User: The target is a DUF3958 family protein from Streptococcus plurextorum.

Target sequence: MTNQNVTSLEQSLKSKEEGLRRAKERLQVMQDDYEEVSRKSQRFLREVSEMMMGSEDSFYFQDLADQDQETSRKVHRYFQEAEEELNQSMKRLEGEKENLASLKQKQEEDSYGR

Starting antibody Fv, numbered sequentially along each chain: VH: QVQLQQSGAELVRPGTSVKISCKASGYPFEVYFTGWVKQRPGHGLEWIGDILPLFELINYNEKFKGKATLTADTSSSTAYMQLSSLTSEDSAVYFCATIRPSDSYWGQGTTLTVSS VL: DIQMTQSSSSFSVSLGDRTTITCKASEDISNDLAWFQQKPGNAPRLLISGASTLQTGVPSRFSGSGSGKDYTLSITSLQTEDVATYYCQQYRLDPITFGGGTKLEIK

Predicted starting complex, target first:
Amino acid sequence: MTNQNVTSLEQSLKSKEEGLRRAKERLQVMQDDYEEVSRKSQRFLREVSEMMMGSEDSFYFQDLADQDQETSRKVHRYFQEAEEELNQSMKRLEGEKENLASLKQKQEEDSYGR
Amino acid sequence: QVQLQQSGAELVRPGTSVKISCKASGYPFEVYFTGWVKQRPGHGLEWIGDILPLFELINYNEKFKGKATLTADTSSSTAYMQLSSLTSEDSAVYFCATIRPSDSYWGQGTTLTVSS
Amino acid sequence: DIQMTQSSSSFSVSLGDRTTITCKASEDISNDLAWFQQKPGNAPRLLISGASTLQTGVPSRFSGSGSGKDYTLSITSLQTEDVATYYCQQYRLDPITFGGGTKLEIK
Repeated sequence: MTNQNVTSLEQSLKSKEEGLRRAKERLQVMQDDYEEVSRKSQRFLREVSEMMMGSEDSFYFQDLADQDQETSRKVHRYFQEAEEELNQSMKRLEGEKENLASLKQKQEEDSYGR
Repeated sequence: QVQLQQSGAELVRPGTSVKISCKASGYPFEVYFTGWVKQRPGHGLEWIGDILPLFELINYNEKFKGKATLTADTSSSTAYMQLSSLTSEDSAVYFCATIRPSDSYWGQGTTLTVSS
Repeated sequence: DIQMTQSSSSFSVSLGDRTTITCKASEDISNDLAWFQQKPGNAPRLLISGASTLQTGVPSRFSGSGSGKDYTLSITSLQTEDVATYYCQQYRLDPITFGGGTKLEIK
């Protein structure tokens, strides 16, 4: 492994790390935004259902609230899966960083006595 | 229910480019990596790279940087791989795939023949 | 890159027999290993991940074992539908790499 190869690998890993960091930050923002919207949607539909208690329309809005809650559970699961994908990628990146550190140490050892 | 459908076989000349599509259905395409694999007889399977559409995160095998370009269109749930500067060494079957913790889903493969 | 070596390119095996397919990594991959099955004309199918975790819908006659650099796929009581090519894959470090494949044939 030459100095050029180690430098190229280092630049590639820095680019991967930045991409993953940005993705985790964006995912957290998306999760937070979805939870806020979901909470407001659920509250709205249940409040409308309560306002219309005793009429046919109350059941309609209660059914919509139930469907919205089920959709929210699915969306939460999908964000969890995306987070797991990113976490696994971060773990591989940390392994690659450890490998790079070992290559740098070996390269320094090989250059001693010159 | 989960399905990856690839574009059809291609017969092309050396030096040209080709774009292979992989249309996903039955799952939230944008939150999973879609990977690409090359298969030639006698060379086994080679991982080309993968893309996570939601964040446009793209990983390439260094061997394929400059050869392959991965993109995705979340509105159509379609991943794309463009292969450039084609040579006979690019003749292969190409698969797209998404791998879940408990299973994997693969496209049917796209045969590329580069012929002078 | 981590090279994955499957030392045998093919086996001839009798129905009902037990067989093993080996895979060696060029460096420790800490059980970040998958096994795929591929039948002619089809895409690969994930059988095992994490070296030993059997995937959904895969028959229990398949099992995986190993650690460090050395990994094994075992098929107990081989059946006709098990005639295929088997690939190991490491996912410890990028780039993800595959073994060269081992083809099982019927005697």

Reply: All structures and binding effects here are model predictions, so experiments might show something different.

User: What does the first trial, VL D94T, do?

Reply: The predicted effect is neutral, so the start remains the best design so far. In CDR-L3, Asp94 forms salt bridges with target Lys16 and Arg92 but sits near the like-charged Glu96. Threonine gives up the bridges and hydrogen-bonds to Glu96, perhaps an even trade.

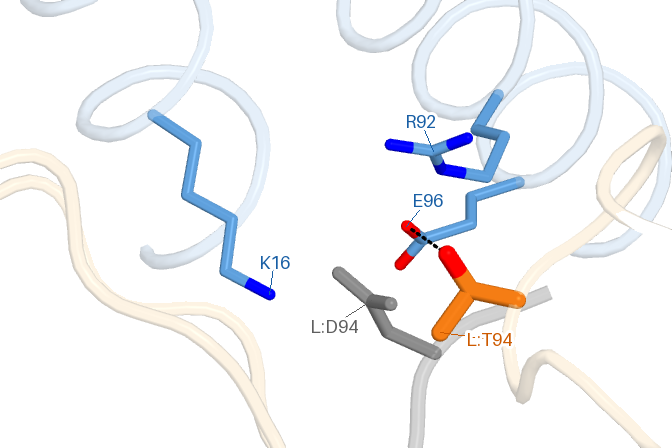
VL D94T with target Lys16, Arg92 and Glu96, showing the old side chain in gray, the new in orange and the target's residues in blue. Dashes in these pictures mark polar contacts in a single prediction; the text follows the consensus of the predictions, so the two can differ.

User: What about VH N59K, in CDR-H2?

Reply: It is far less likely to bind, by the model. Asn59 only grazes target Lys16, and the lysine variant has no reliable pose. Repulsion between positive charges is a possible cause.

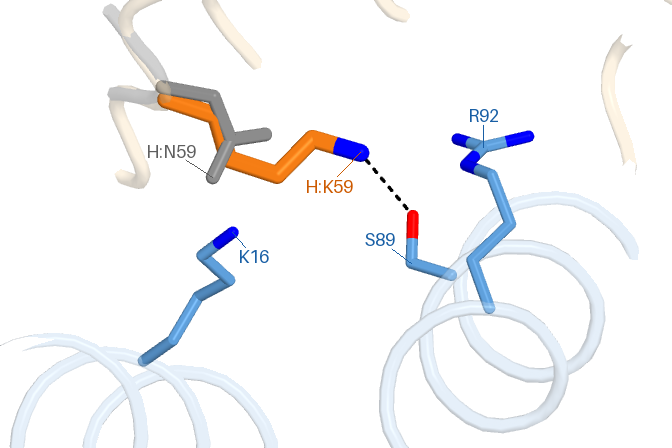
VH N59K with target Lys16, Ser89 and Arg92.

User: And VH L57R, in the same loop?

Reply: The predicted effect is strongly negative. Leu57 rests against target Gly19, whereas arginine leaves the complex unresolved. A long, charged side chain may suit this largely nonpolar patch poorly.

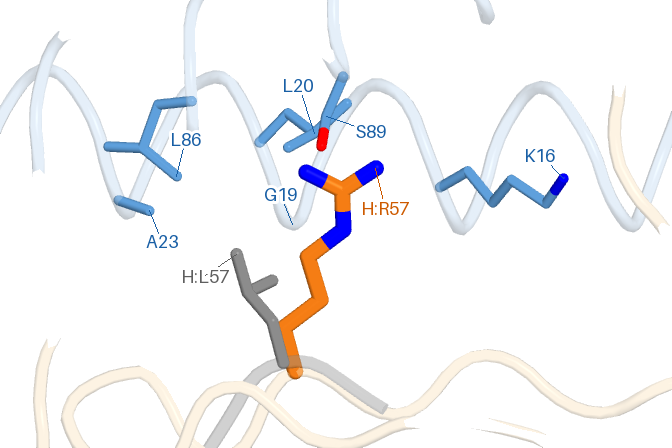
VH L57R, laid onto the earlier design's pose, with target Lys16, Gly19, Leu20, Ala23, Leu86 and Ser89.

User: How does VH L57P compare with the best design so far?

Reply: The model makes it less likely to bind. No dependable pose emerges, but proline's short reach and constrained backbone could disturb the packing on target Gly19.

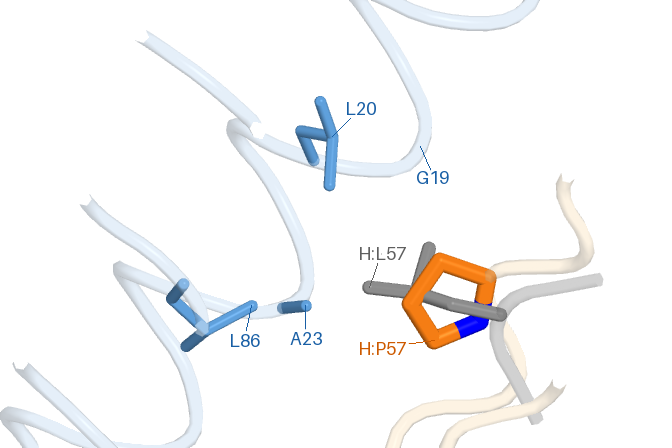
VH L57P with target Gly19, Leu20, Ala23 and Leu86.

User: What happens with VH Y32F + VH L57T + VL Y91G?

Reply: The predicted effect is large and negative. Phenylalanine lacks the hydroxyl of CDR-H1's Tyr32, which hydrogen-bonds to target Glu81. Threonine shortens the side chain facing target Gly19, and glycine removes a ring that brushes target Arg92. The resulting pose is uncertain, and no replacement can be singled out.

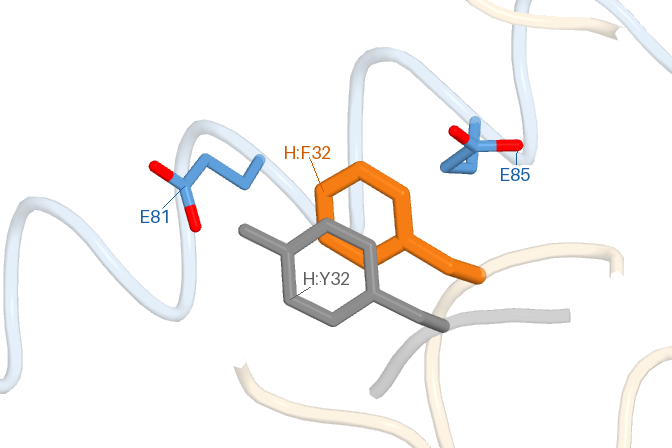
VH Y32F with target Glu81 and Glu85.

User: What does VH F55L do?

Reply: It is more likely to bind, by the model, and becomes the best design so far. Phe55 packs against target Ala23, Arg26, Leu27 and Leu86; leucine meets Arg22 and Ala23. VH Val31 now reaches target Leu27 and Met30, while VH Leu54 moves from Met30 to Ala23. The smaller side chain may let the loops settle better against the helices.

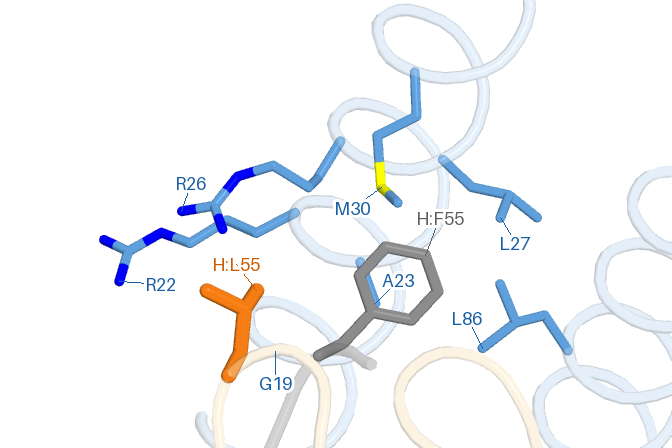
VH F55L with target Arg22, Ala23, Arg26, Leu27 and Leu86.

User: Building on that, what about VL D94M?

Reply: The model finds binding much less likely. Asp94's salt bridge to target Arg92 is impossible for methionine, which yields no trustworthy pose. Since threonine is tolerated, this charged patch may need a small polar residue more than a negative charge.

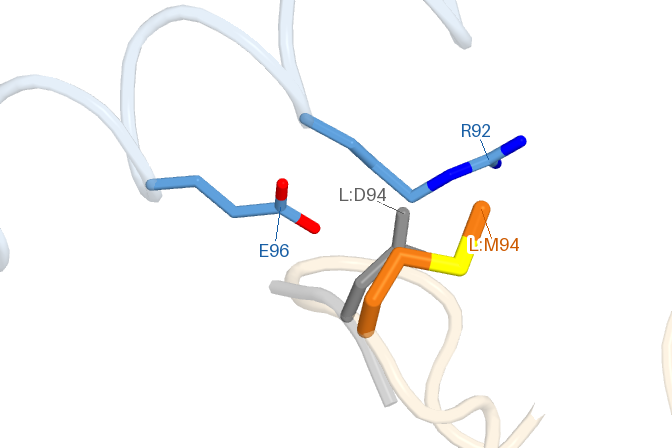
VL D94M with target Arg92 and Glu96.

User: And VH L57Y + VL L93T?

Reply: The predicted effect is positive, and both are carried forward. Tyr57 keeps leucine's contacts with target Gly19 and Leu20 and extends to Ala23 and Leu86, plausibly covering more nonpolar surface. Thr93 adds target Glu96 to the existing Gly95 contact. The pose also shifts: VH Glu30 hydrogen-bonds to target Tyr78, and VH Val31 trades Leu27 and Met30 for Tyr78. Neither replacement can take sole credit.

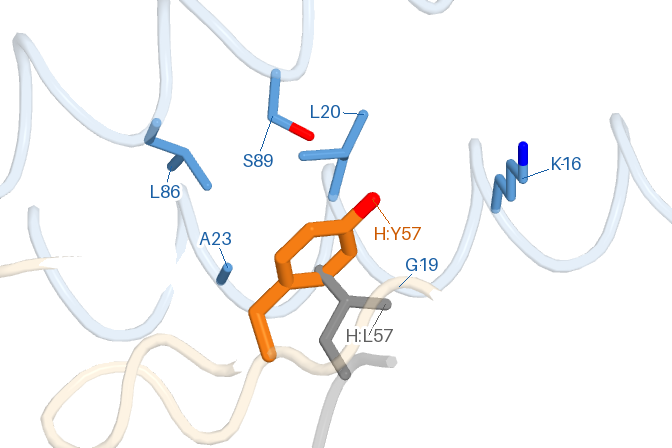
VH L57Y with target Gly19, Leu20, Ala23 and Leu86.

User: How does VH L52Y fare?

Reply: By the model, it is far less likely to bind. Tyrosine keeps Leu52's contact with target Leu86, adds Glu85 and hydrogen-bonds to the Ala82 backbone. However, VH Leu54 loses target Phe79 and VH Tyr57 loses Leu86, suggesting that the ring crowds its neighbors.

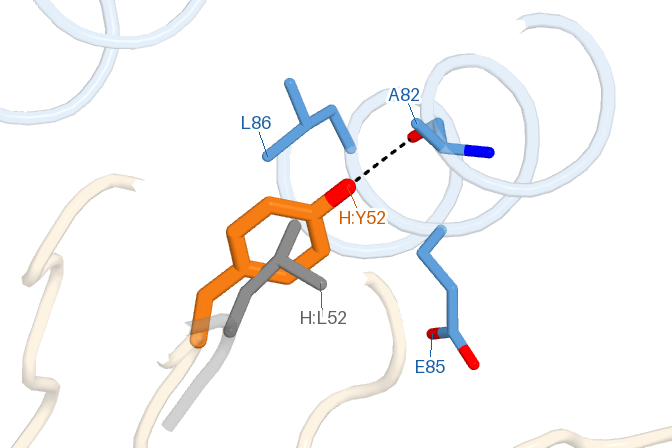
VH L52Y with target Ala82, Glu85 and Leu86.

User: What about VL R92I + VL D94E?

Reply: The predicted effect is negative. Isoleucine removes a positive charge near target Lys91, and glutamate retains salt bridges to target Lys16 and Arg92. But position 94's packing and backbone hydrogen bond with target Arg92 disappear, as do that arginine's contacts with VH Asp50 and VL Ile96. These losses may outweigh the reduced repulsion.

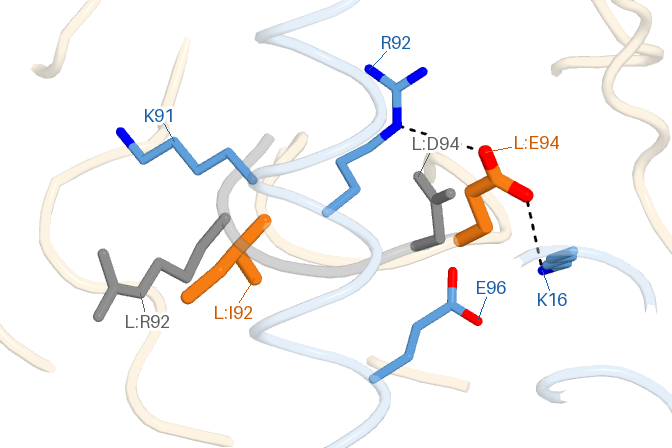
VL R92I + VL D94E with target Lys16, Lys91, Arg92 and Glu96.

User: What comes of VH Y32R + VH E56D + VL T93Y?

Reply: This combination is more likely to bind, by the model, making it the best design so far. Where Tyr32 packs on target Glu81 and Glu85, arginine forms a salt bridge with Glu85, and VH Arg100 gains contacts with Glu81 and Glu84. Asp56 loses glutamate's bridge to target Arg26. Tyr93 keeps target Gly95 and exchanges Glu96 for Asn99. Charge matching on the acidic stretch may help, though the individual effects are not separated.

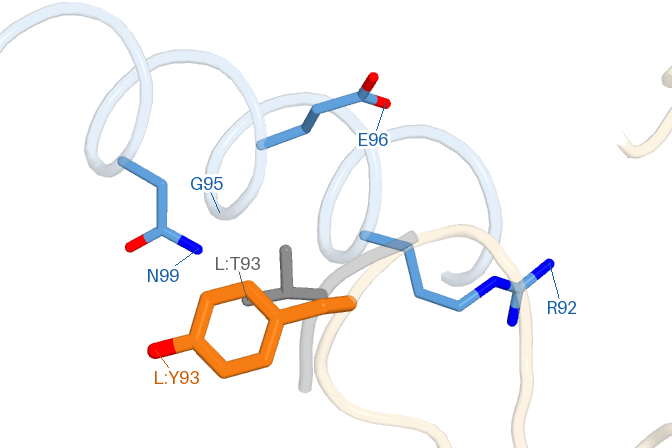
VL T93Y with target Gly95, Glu96 and Asn99.

User: And VH Y57L + VH R100N?

Reply: Binding becomes less likely, by the model. Leucine keeps target Leu20 and Ala23 but loses Gly19, Leu86 and tyrosine's hydrogen bond to Ser89. In CDR-H3, Arg100's salt bridges to target Glu81 and Glu85 give way to a hydrogen bond with Glu85. Either loss could matter.

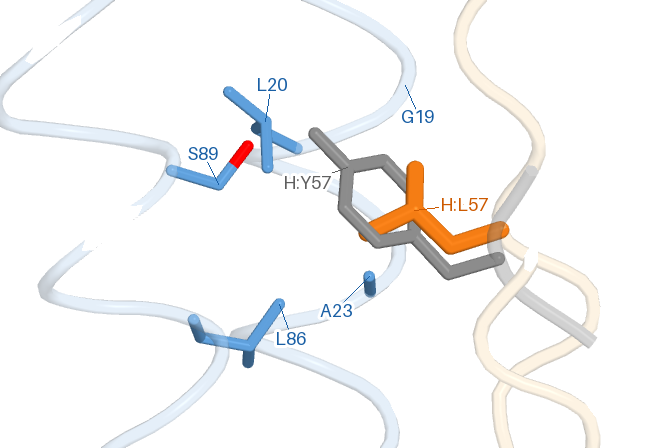
VH Y57L with target Gly19, Leu20, Ala23, Leu86 and Ser89.

User: What about VH V31A + VH Y57V + VL R92E?

Reply: The predicted effect is sharply negative. Ala31 keeps target Tyr78 and Ala82 but loses Glu81, and Val57 only skims the patch that tyrosine covers. VL Glu92, like the arginine it replaces, hardly engages the target. Reduced packing is a plausible cause, though the replacements act together.

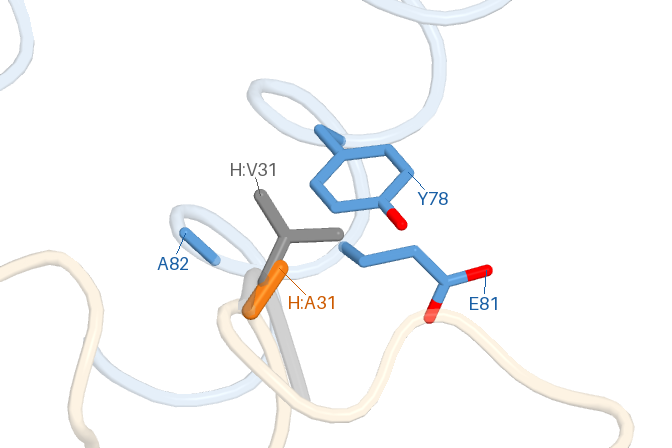
VH V31A with target Tyr78, Glu81 and Ala82.

User: How does VH L55Y do?

Reply: The model rates it much less likely to bind. Leu55 by now packs against target Ala23, Arg26, Leu27, Met30 and Leu86; tyrosine keeps only Ala23 and Leu86. VH Leu52 and Leu54 lose contacts too. Together with the phenylalanine result, this suggests that aromatic rings fit poorly here.

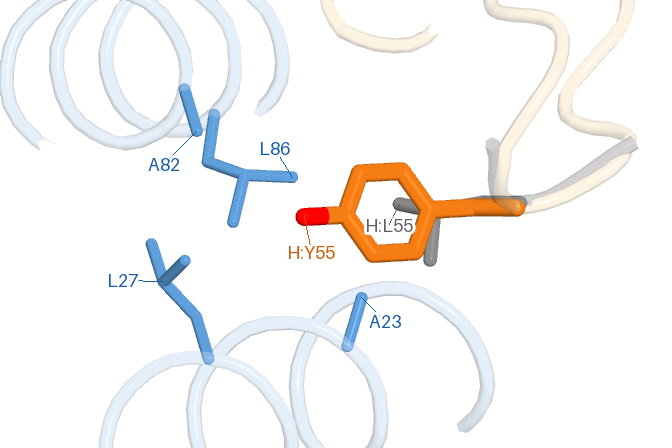
VH L55Y, with the old binder laid onto the new pose, beside target Ala23, Leu27, Ala82 and Leu86.

User: And VL Y91R + VL R92Y?

Reply: The predicted effect is heavily negative. Both original residues contact the target only lightly, as does the new Tyr92. VL Arg91 hydrogen-bonds to target Gln88 but brings positive charge near target Arg92, and VH Glu30 loses its hydrogen bond to target Tyr78. Repulsion may contribute, but the contacts do not fully explain so large a drop.

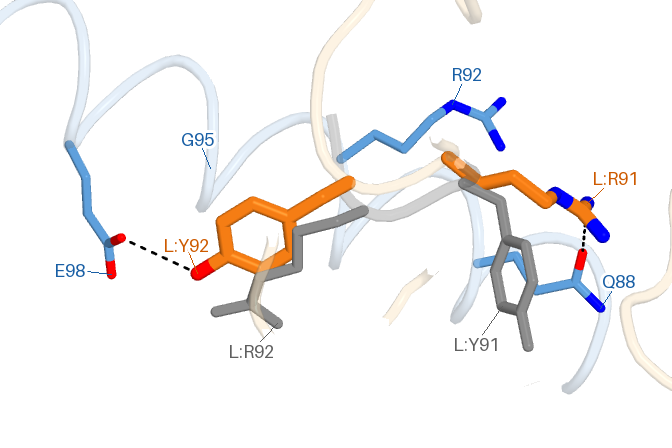
VL Y91R + VL R92Y with target Gln88, Arg92, Gly95 and Glu98.

User: Which design is best overall, and what does this target want?

Reply: The best carries VH Y32R + VH F55L + VH E56D + VH L57Y + VL L93Y. By the model, it is far more likely to bind than the start, with moderate confidence in its interface.

Final sequence: VH: QVQLQQSGAELVRPGTSVKISCKASGYPFEVRFTGWVKQRPGHGLEWIGDILPLLDYINYNEKFKGKATLTADTSSSTAYMQLSSLTSEDSAVYFCATIRPSDSYWGQGTTLTVSS VL: DIQMTQSSSSFSVSLGDRTTITCKASEDISNDLAWFQQKPGNAPRLLISGASTLQTGVPSRFSGSGSGKDYTLSITSLQTEDVATYYCQQYRYDPITFGGGTKLEIK

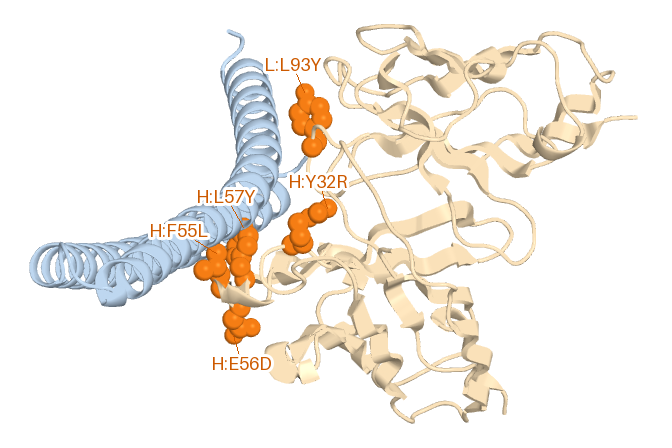
The final complex, with the target in pale blue, the binder in pale orange and side chains differing from the start as orange spheres.

The predictions favor nonpolar CDR-H2 packing around target Ala23, Leu27, Met30 and Leu86, with leucines at VH 52, 54 and 55. VH Glu30 and Val31 cover target Tyr78. They also favor tyrosine at VH 57, reaching target Leu20 and Ser89, arginines at VH 32 and 100 against the acidic Glu81 and Glu85 stretch, and tyrosine at VL 93 over Gly95 and Asn99, though that evidence comes from combined replacements. Beside target Arg92, VL 94 appears to suit a small polar residue.

The predictions argue against tyrosine at VH 52, aromatic rings at VH 55, arginine or proline at VH 57, lysine at VH 59 and methionine at VL 94.